# Redesigning a minibinder for an Xre/MbcA/ParS-like antitoxin domain

The target is an antitoxin Xre/MbcA/ParS-like toxin-binding domain-containing protein from an unclassified Curtobacterium.

Target sequence: MNDDRRAFLIKSHSITEEQLYRAERNVARGALVLKQLETWMNEAWRTTSMRDTAALLHSSEDELHDAVAKGSLMSVRIGDEERIPTWQLSSRVPGELLPHLDALLPTLLPQWSPTTIGAFFRTRQEDLRDFGSKTPAAWLDDGGDPEAILRIIEAAERR

Starting minibinder: MSKDLKELLDLVKKFIEKQKKKGNPEDTKSFLILVEIVLDIYEKDPKADKKIKKILDIMRIFFGIK

Every structure and every change in binding here is computed, not measured.

1. The binder's Ile55, on its third helix, rests against the target's Ile15. What's your call on Ile55Trp: keep, cut, or indifferent? Cut; predicted binding is far worse, and the binder no longer docks convincingly. Tryptophan is much bulkier than isoleucine and probably does not fit beside this target loop. The starting design remains the running best.

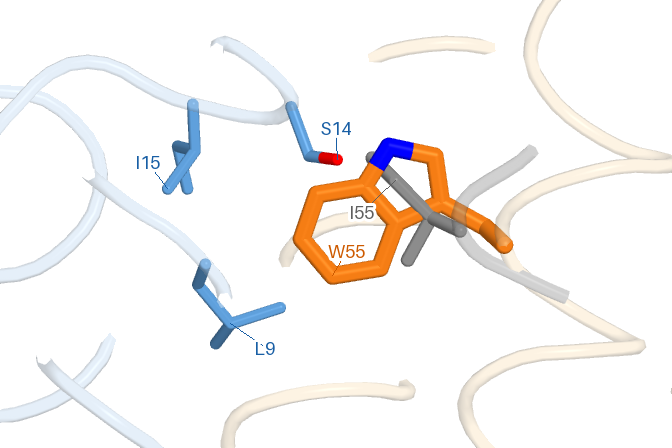
Ile55Trp beside the target's Leu9, Ser14 and Ile15, with the old side chain gray, the new one orange and target residues blue. Here and below, any dashes link polar atoms that lie close in one sampled model; the description keeps to bonds found in a majority of the models.

2. Further along that helix, the binder's Phe62 lies against the target's Arg5, Phe8 and Leu9 and forms a backbone hydrogen bond with Arg5. Does Ile55Val/Phe62Ala, which also changes the residue touching the target's Ile15, hold onto the target as well as before? No, it is predicted to hold on far less well, with no reliable placement. Both swaps remove nonpolar surface, so lost packing is a plausible cause, though their effects cannot be separated.

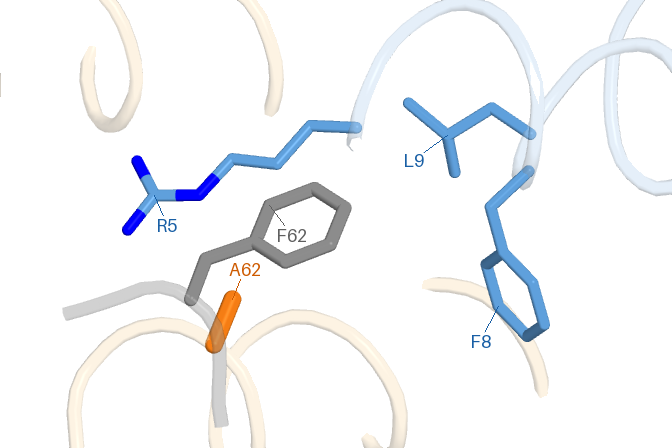
Phe62Ala with the target's Arg5, Phe8 and Leu9.

3. Between those positions, the binder's Ile58 meets the target's Phe8 and Leu9. Does Ile58Glu improve recognition of the target? No, predicted recognition worsens, and the binding mode becomes uncertain. Pressing a carboxylate against hydrocarbon strips away its water and offers nothing in return, which probably explains the loss.

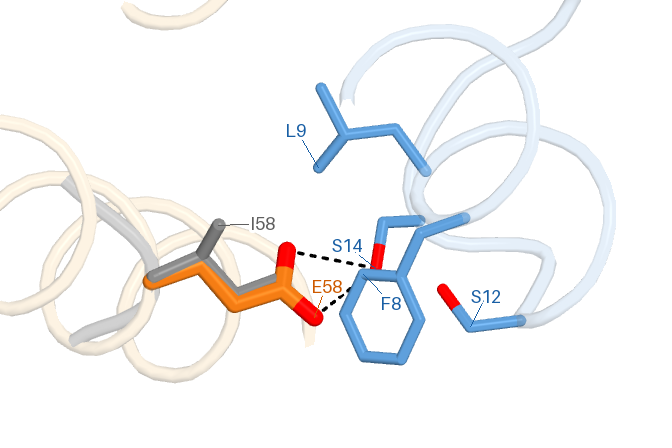
Ile58Glu among the target's Phe8, Leu9, Ser12 and Ser14.

4. What consequence does Ile58Val have, at that same contact with the target's Phe8 and Leu9? Essentially none; predicted binding is about the same. Valine still reaches both residues, while the binder's Leu5 and Ile55 pick up the target's Trp40 and Ser14, respectively. Set beside the glutamate result, this suggests that being nonpolar matters more here than one extra carbon. The running best keeps Ile58.

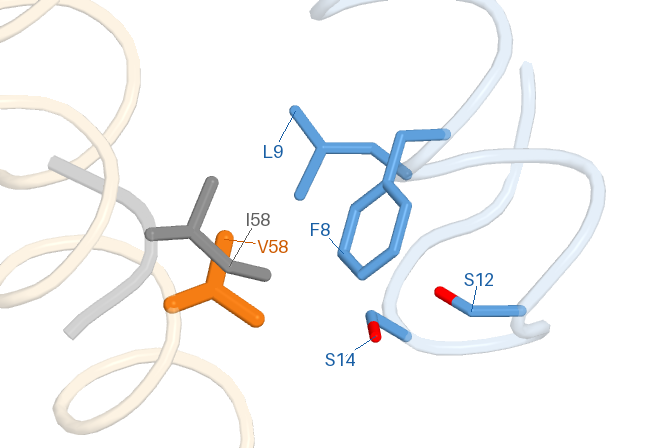
Ile58Val among the target's Phe8, Leu9, Ser12 and Ser14.

5. On the binder's second helix, Ile37 nestles among the target's Ile15, Gln19, Leu20 and Ala23, while Phe62 covers the target's Arg5, Phe8 and Leu9. Would Ile37Val/Phe62Ser make the binder better? Probably not; it looks far worse in the prediction, which finds no dependable complex. Valine shortens one hydrophobic contact and serine replaces a broad ring with a small polar group. Either could be responsible.

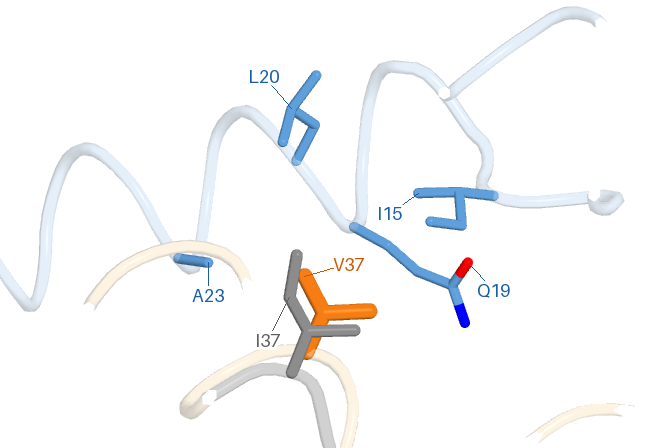
Ile37Val with the target's Ile15, Gln19, Leu20 and Ala23.

6. Neither the binder's Leu39, on the second helix, nor Pro46, in the following loop, touches the target consistently. Is Leu39Arg/Pro46Trp one to keep, cut, or shrug at? Cut; computed binding falls sharply and the docking is uncertain. Lost contacts cannot explain this. Arginine may be awkward at the edge of a hydrophobic interface, or losing proline may disturb the binder's own fold.

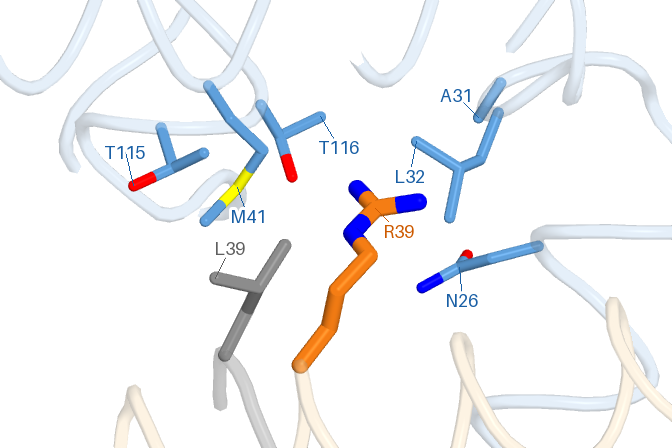
Leu39Arg laid onto the earlier design's pose, near target residues including Asn26, Leu32 and Met41.

7. The binder's Ile16, on the first helix, leans on the target's Glu38, and Phe62 on the target's Arg5, Phe8 and Leu9. Does Ile16Phe/Phe62Val hold on as well as the running best? No, its predicted hold is far weaker, and no convincing complex emerges. Every variant that has shrunk Phe62 so far has fared badly, which points toward the ring, but each carries a second swap. Here, phenylalanine at position 16 could also be too bulky.

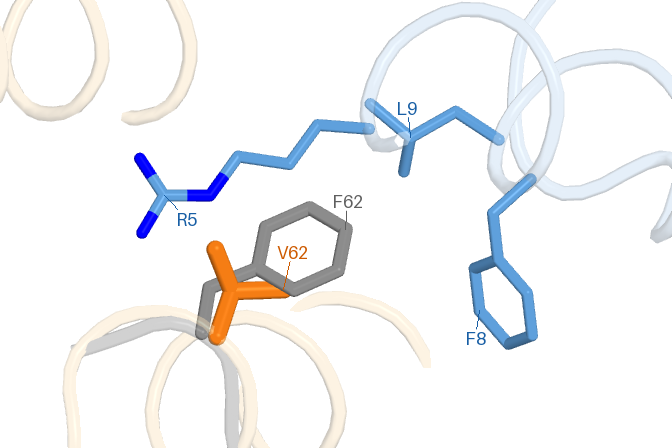
Phe62Val laid onto the earlier design's pose, with the target's Arg5, Phe8 and Leu9.

8. The binder's Glu36, on the second helix, touches the target's Ala23 and Asn26 and hydrogen-bonds to the asparagine. Does Glu36Lys improve recognition? Yes, predicted recognition improves, and this variant becomes the running best. Lysine keeps both packing contacts but loses the hydrogen bond, and elsewhere the binder's Lys13 settles against the target's Trp45. The contacts do not clearly explain the gain; perhaps this spot is more comfortable without a negative charge.

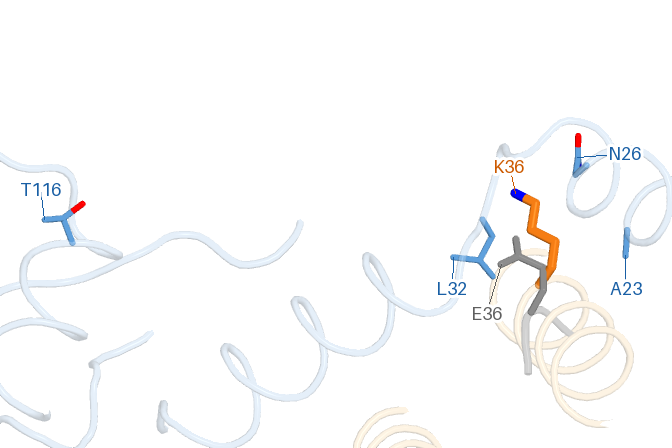
Glu36Lys with the target's Ala23, Asn26, Leu32 and Thr116.

9. The binder's Asp27, early in the second helix, forms a salt bridge with the target's Arg5, which Phe63 on the third helix just brushes. What does Asp27Gly/Phe63Ile do to binding? Predicted binding becomes much weaker, with no trustworthy placement. Glycine cannot make the salt bridge and tends to loosen helices, while isoleucine may pack differently from the ring it replaces. The blame cannot be assigned to either alone.

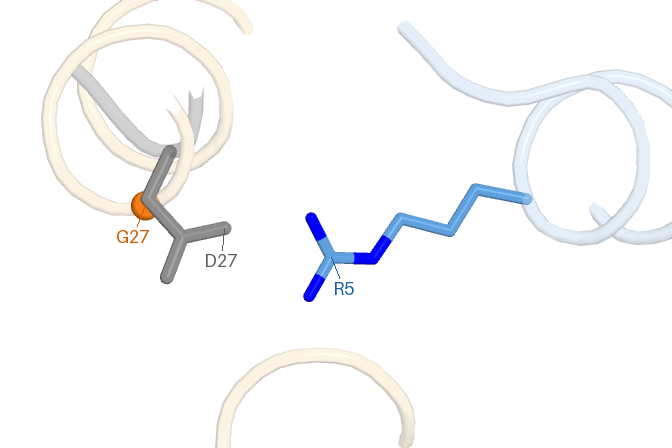
Asp27Gly laid onto the earlier design's pose, with the target's Arg5.

10. On the first helix, the binder's Asp10 grazes the target's Trp45; on the second, Lys44 sits near a like charge, the target's Arg22. Would Asp10Glu/Lys44Glu make the binder better? Probably not; it looks about the same in the prediction. Glu10 still only grazes the tryptophan, and Glu44 ends the like-charge encounter without forming any lasting contact. Both positions seem peripheral, and neither swap is carried forward.

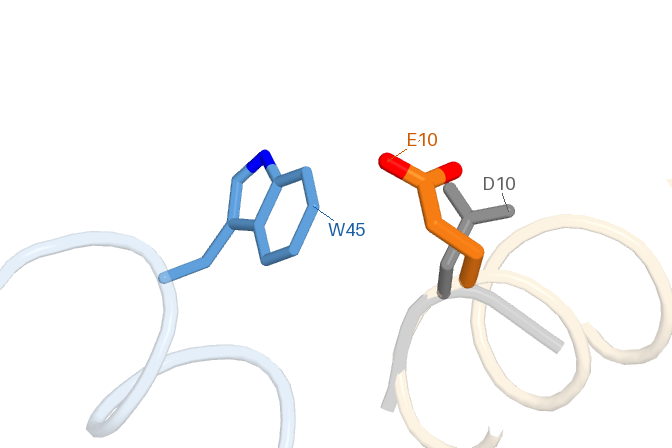
Asp10Glu beside the target's Trp45.

11. The binder's Lys13, on the first helix, now lies along the target's Met41 and Trp45, while Phe63 lightly touches the target's Arg5. Your call on Lys13Ile/Phe63Gln: keep, cut, or indifferent? Cut; predicted binding is far worse, and the complex is poorly defined. Branched isoleucine may not reproduce lysine's long, flexible reach. Alternatively, Phe63 may matter more than its light contact suggests, since both variants replacing it fare badly.

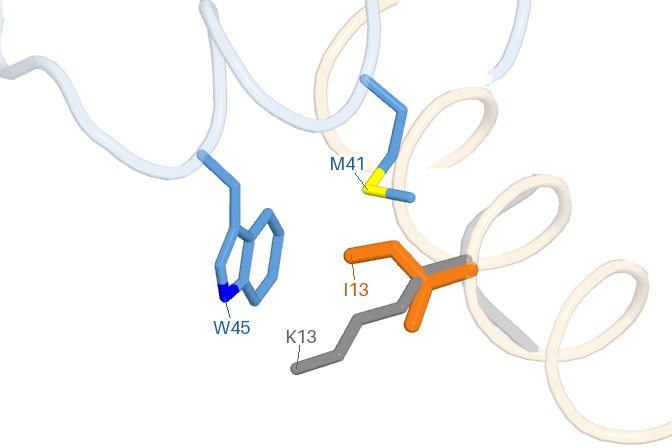
Lys13Ile laid onto the earlier design's pose, with the target's Met41 and Trp45.

12. The binder's Lys6, on the first helix, has no regular partner, and Ser30, on the second, touches the target's Met1. Does Lys6Leu/Ser30Asp hold onto the target as well as before? Yes, and it is predicted to hold on better, making it the running best. Asp30 keeps the Met1 contact and adds a hydrogen bond to the backbone of the target's Asn2 and a salt bridge with Arg5. Leu6 only skims the target's Ile78, so aspartate is the likelier contributor, though it is not tested alone. Elsewhere, the binder's Phe63 closes onto Arg5, while its Lys13 and Val35 lose the target's Trp45 and Leu32, respectively.

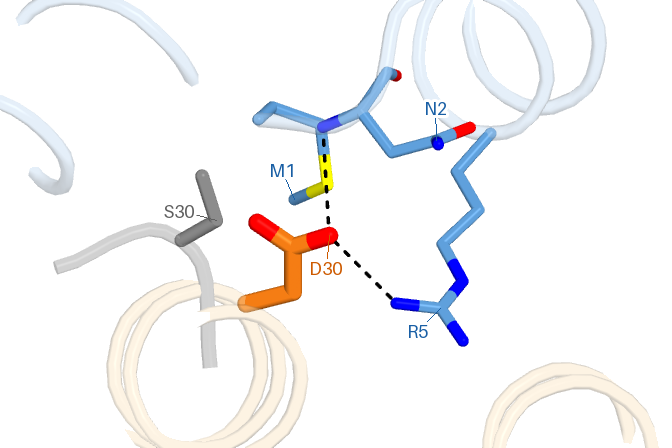
Ser30Asp with the target's Met1, Asn2 and Arg5.

13. The binder's Leu9, on the first helix, sits against the target's Trp40 and Met41. Does Leu9Glu give better recognition? No, computed recognition worsens. Glutamate touches Met41 and Trp45 but leaves Trp40, and the binder's Val35 regains the target's Leu32. A charged group is probably a poor substitute for leucine on this greasy surface, even when it remains in contact.

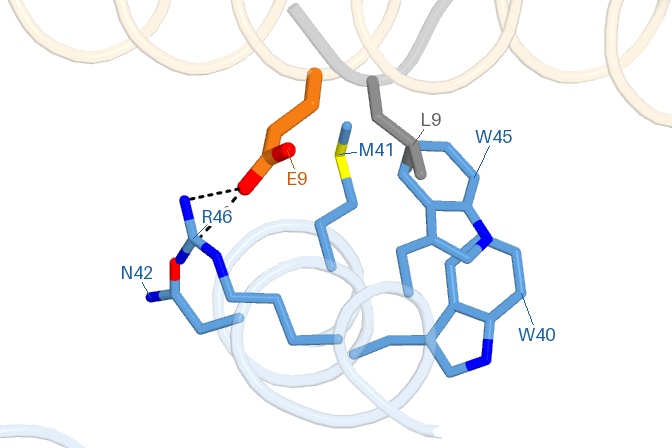
Leu9Glu near target residues including Trp40, Met41 and Trp45.

14. The binder's Phe62 still contacts the target's Arg5, Phe8 and Leu9. What consequence does Phe62Asp have on its own? Binding is predicted to weaken. Aspartate forms a salt bridge with Arg5, and the binder's Asp30 also packs against that arginine, but the backbone hydrogen bond and the contacts with Phe8 and Leu9 disappear. The new charge pair apparently cannot repay the lost packing, consistent with the earlier variants at this position.

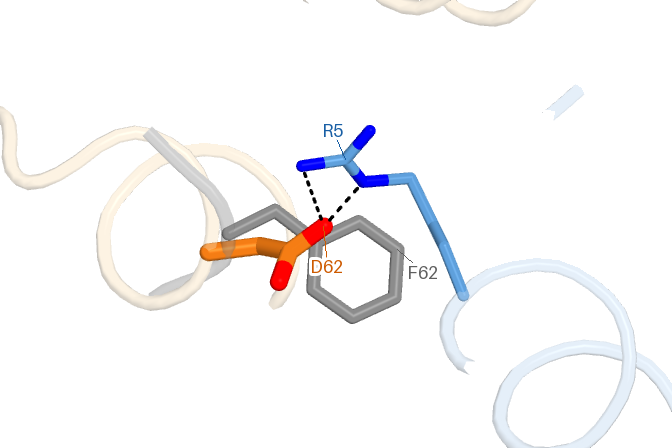
Phe62Asp with the target's Arg5, the old binder laid onto the new pose.

15. The binder's Leu32, on the second helix, is surrounded by the target's Val27, Leu32, Val33, Leu34 and Leu37. Would Leu32Glu make the binder better? Probably not; the prediction is far worse, and the binder finds no secure position. These neighbors are all hydrophobic, so the likely cause is a buried charge with no side chain to pair with.

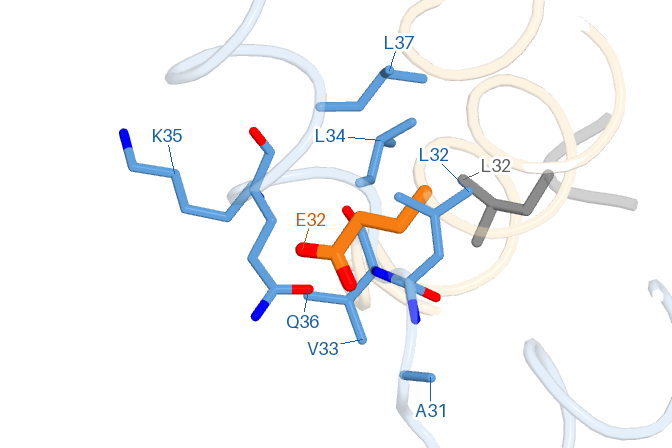
Leu32Glu laid onto the earlier design's pose, near target residues including Leu32, Val33, Leu34 and Leu37.

16. Also on the second helix, the binder's Lys29 faintly touches the target's Met1 and Val27, and Lys36 rests on the target's Ala23 and Asn26. Keep, cut, or indifferent on Lys29Arg/Lys36Tyr? Keep; predicted binding improves, and this becomes the running best. Tyr36 retains both contacts, reaches the target's Leu32 and restores a hydrogen bond to Asn26, whereas Arg29 adds only a glancing touch on the target's Asn2. The binder's Asp40 gains a salt bridge with the target's Arg22 and its Val35 meets the target's Leu32 again, though its Ile33 leaves Ala23. Tyrosine's combination of ring and hydroxyl plausibly helps, but the two swaps are not separated.

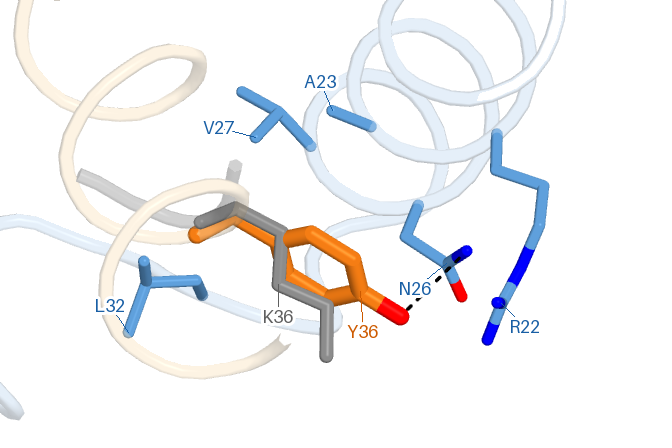
Lys36Tyr with the target's Arg22, Ala23, Asn26, Val27 and Leu32.

17. The binder's Asp40, a helical turn beyond Tyr36, now pairs with the target's Arg22. Does Asp40Gln hold on as well as before? No, it is predicted to hold on less well. Neutral glutamine makes no consistent target contact, and the binder's Ile37 loses the target's Gln19 while its Ile33 recovers Ala23. The salt bridge appears to be worth keeping, so Asp40 stays.

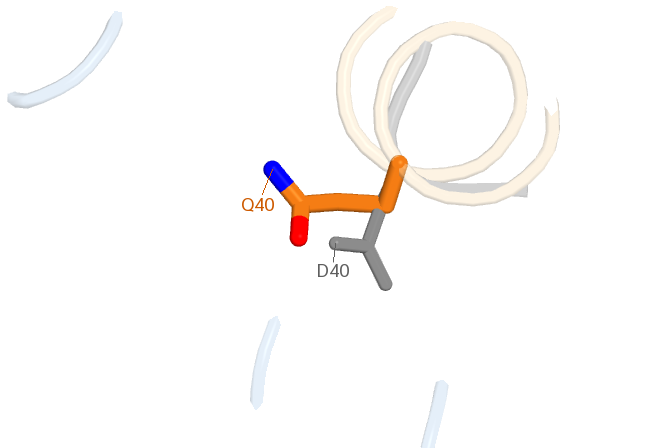
Asp40Gln, with the old binder laid onto the new pose and no target residue close enough to draw.

The best design overall carries Lys6Leu/Lys29Arg/Ser30Asp/Glu36Tyr relative to the start. Its predicted binding is far better, and its interface is modelled with confidence.

Final minibinder: MSKDLLELLDLVKKFIEKQKKKGNPEDTRDFLILVYIVLDIYEKDPKADKKIKKILDIMRIFFGIK

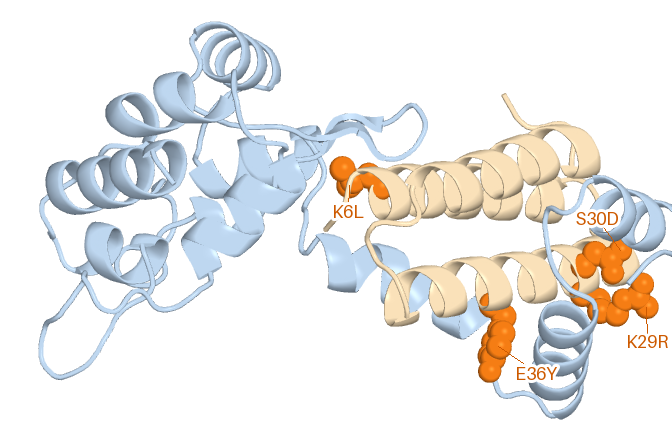
The whole final complex, with the target pale blue, the binder pale orange and side chains that differ from the start as orange spheres.

The predictions favor a hydrophobic contact surface spread over all three binder helices. The binder's Leu32 fills the patch around the target's Val27, Leu32, Val33 and Leu37, and its Leu9 covers the target's Trp40, Met41 and Trp45. Facing the target's Phe8 and Leu9, binder position 58 accepts isoleucine or valine, while position 62 does best with phenylalanine. Near the target's Ile15, the predictions favor retaining the binder's Ile55 and Ile37, although Ile37 is only changed alongside another residue.

Around that surface, they favor polar groups with definite partners: the binder's Asp27 and Asp30 at the target's Arg5, Asp40 at Arg22, and Tyr36 at Asn26. Of these side chains, only Asp40 is tested by a swap made alone.

The predictions weigh against acidic residues at binder positions 9, 32, 58 and 62, and against tryptophan at 55. More tentatively, they discourage replacing Phe63 or changing Leu39 and Pro46 together. Above all, they favor adding charge pairs where no hydrophobic packing has to be given up.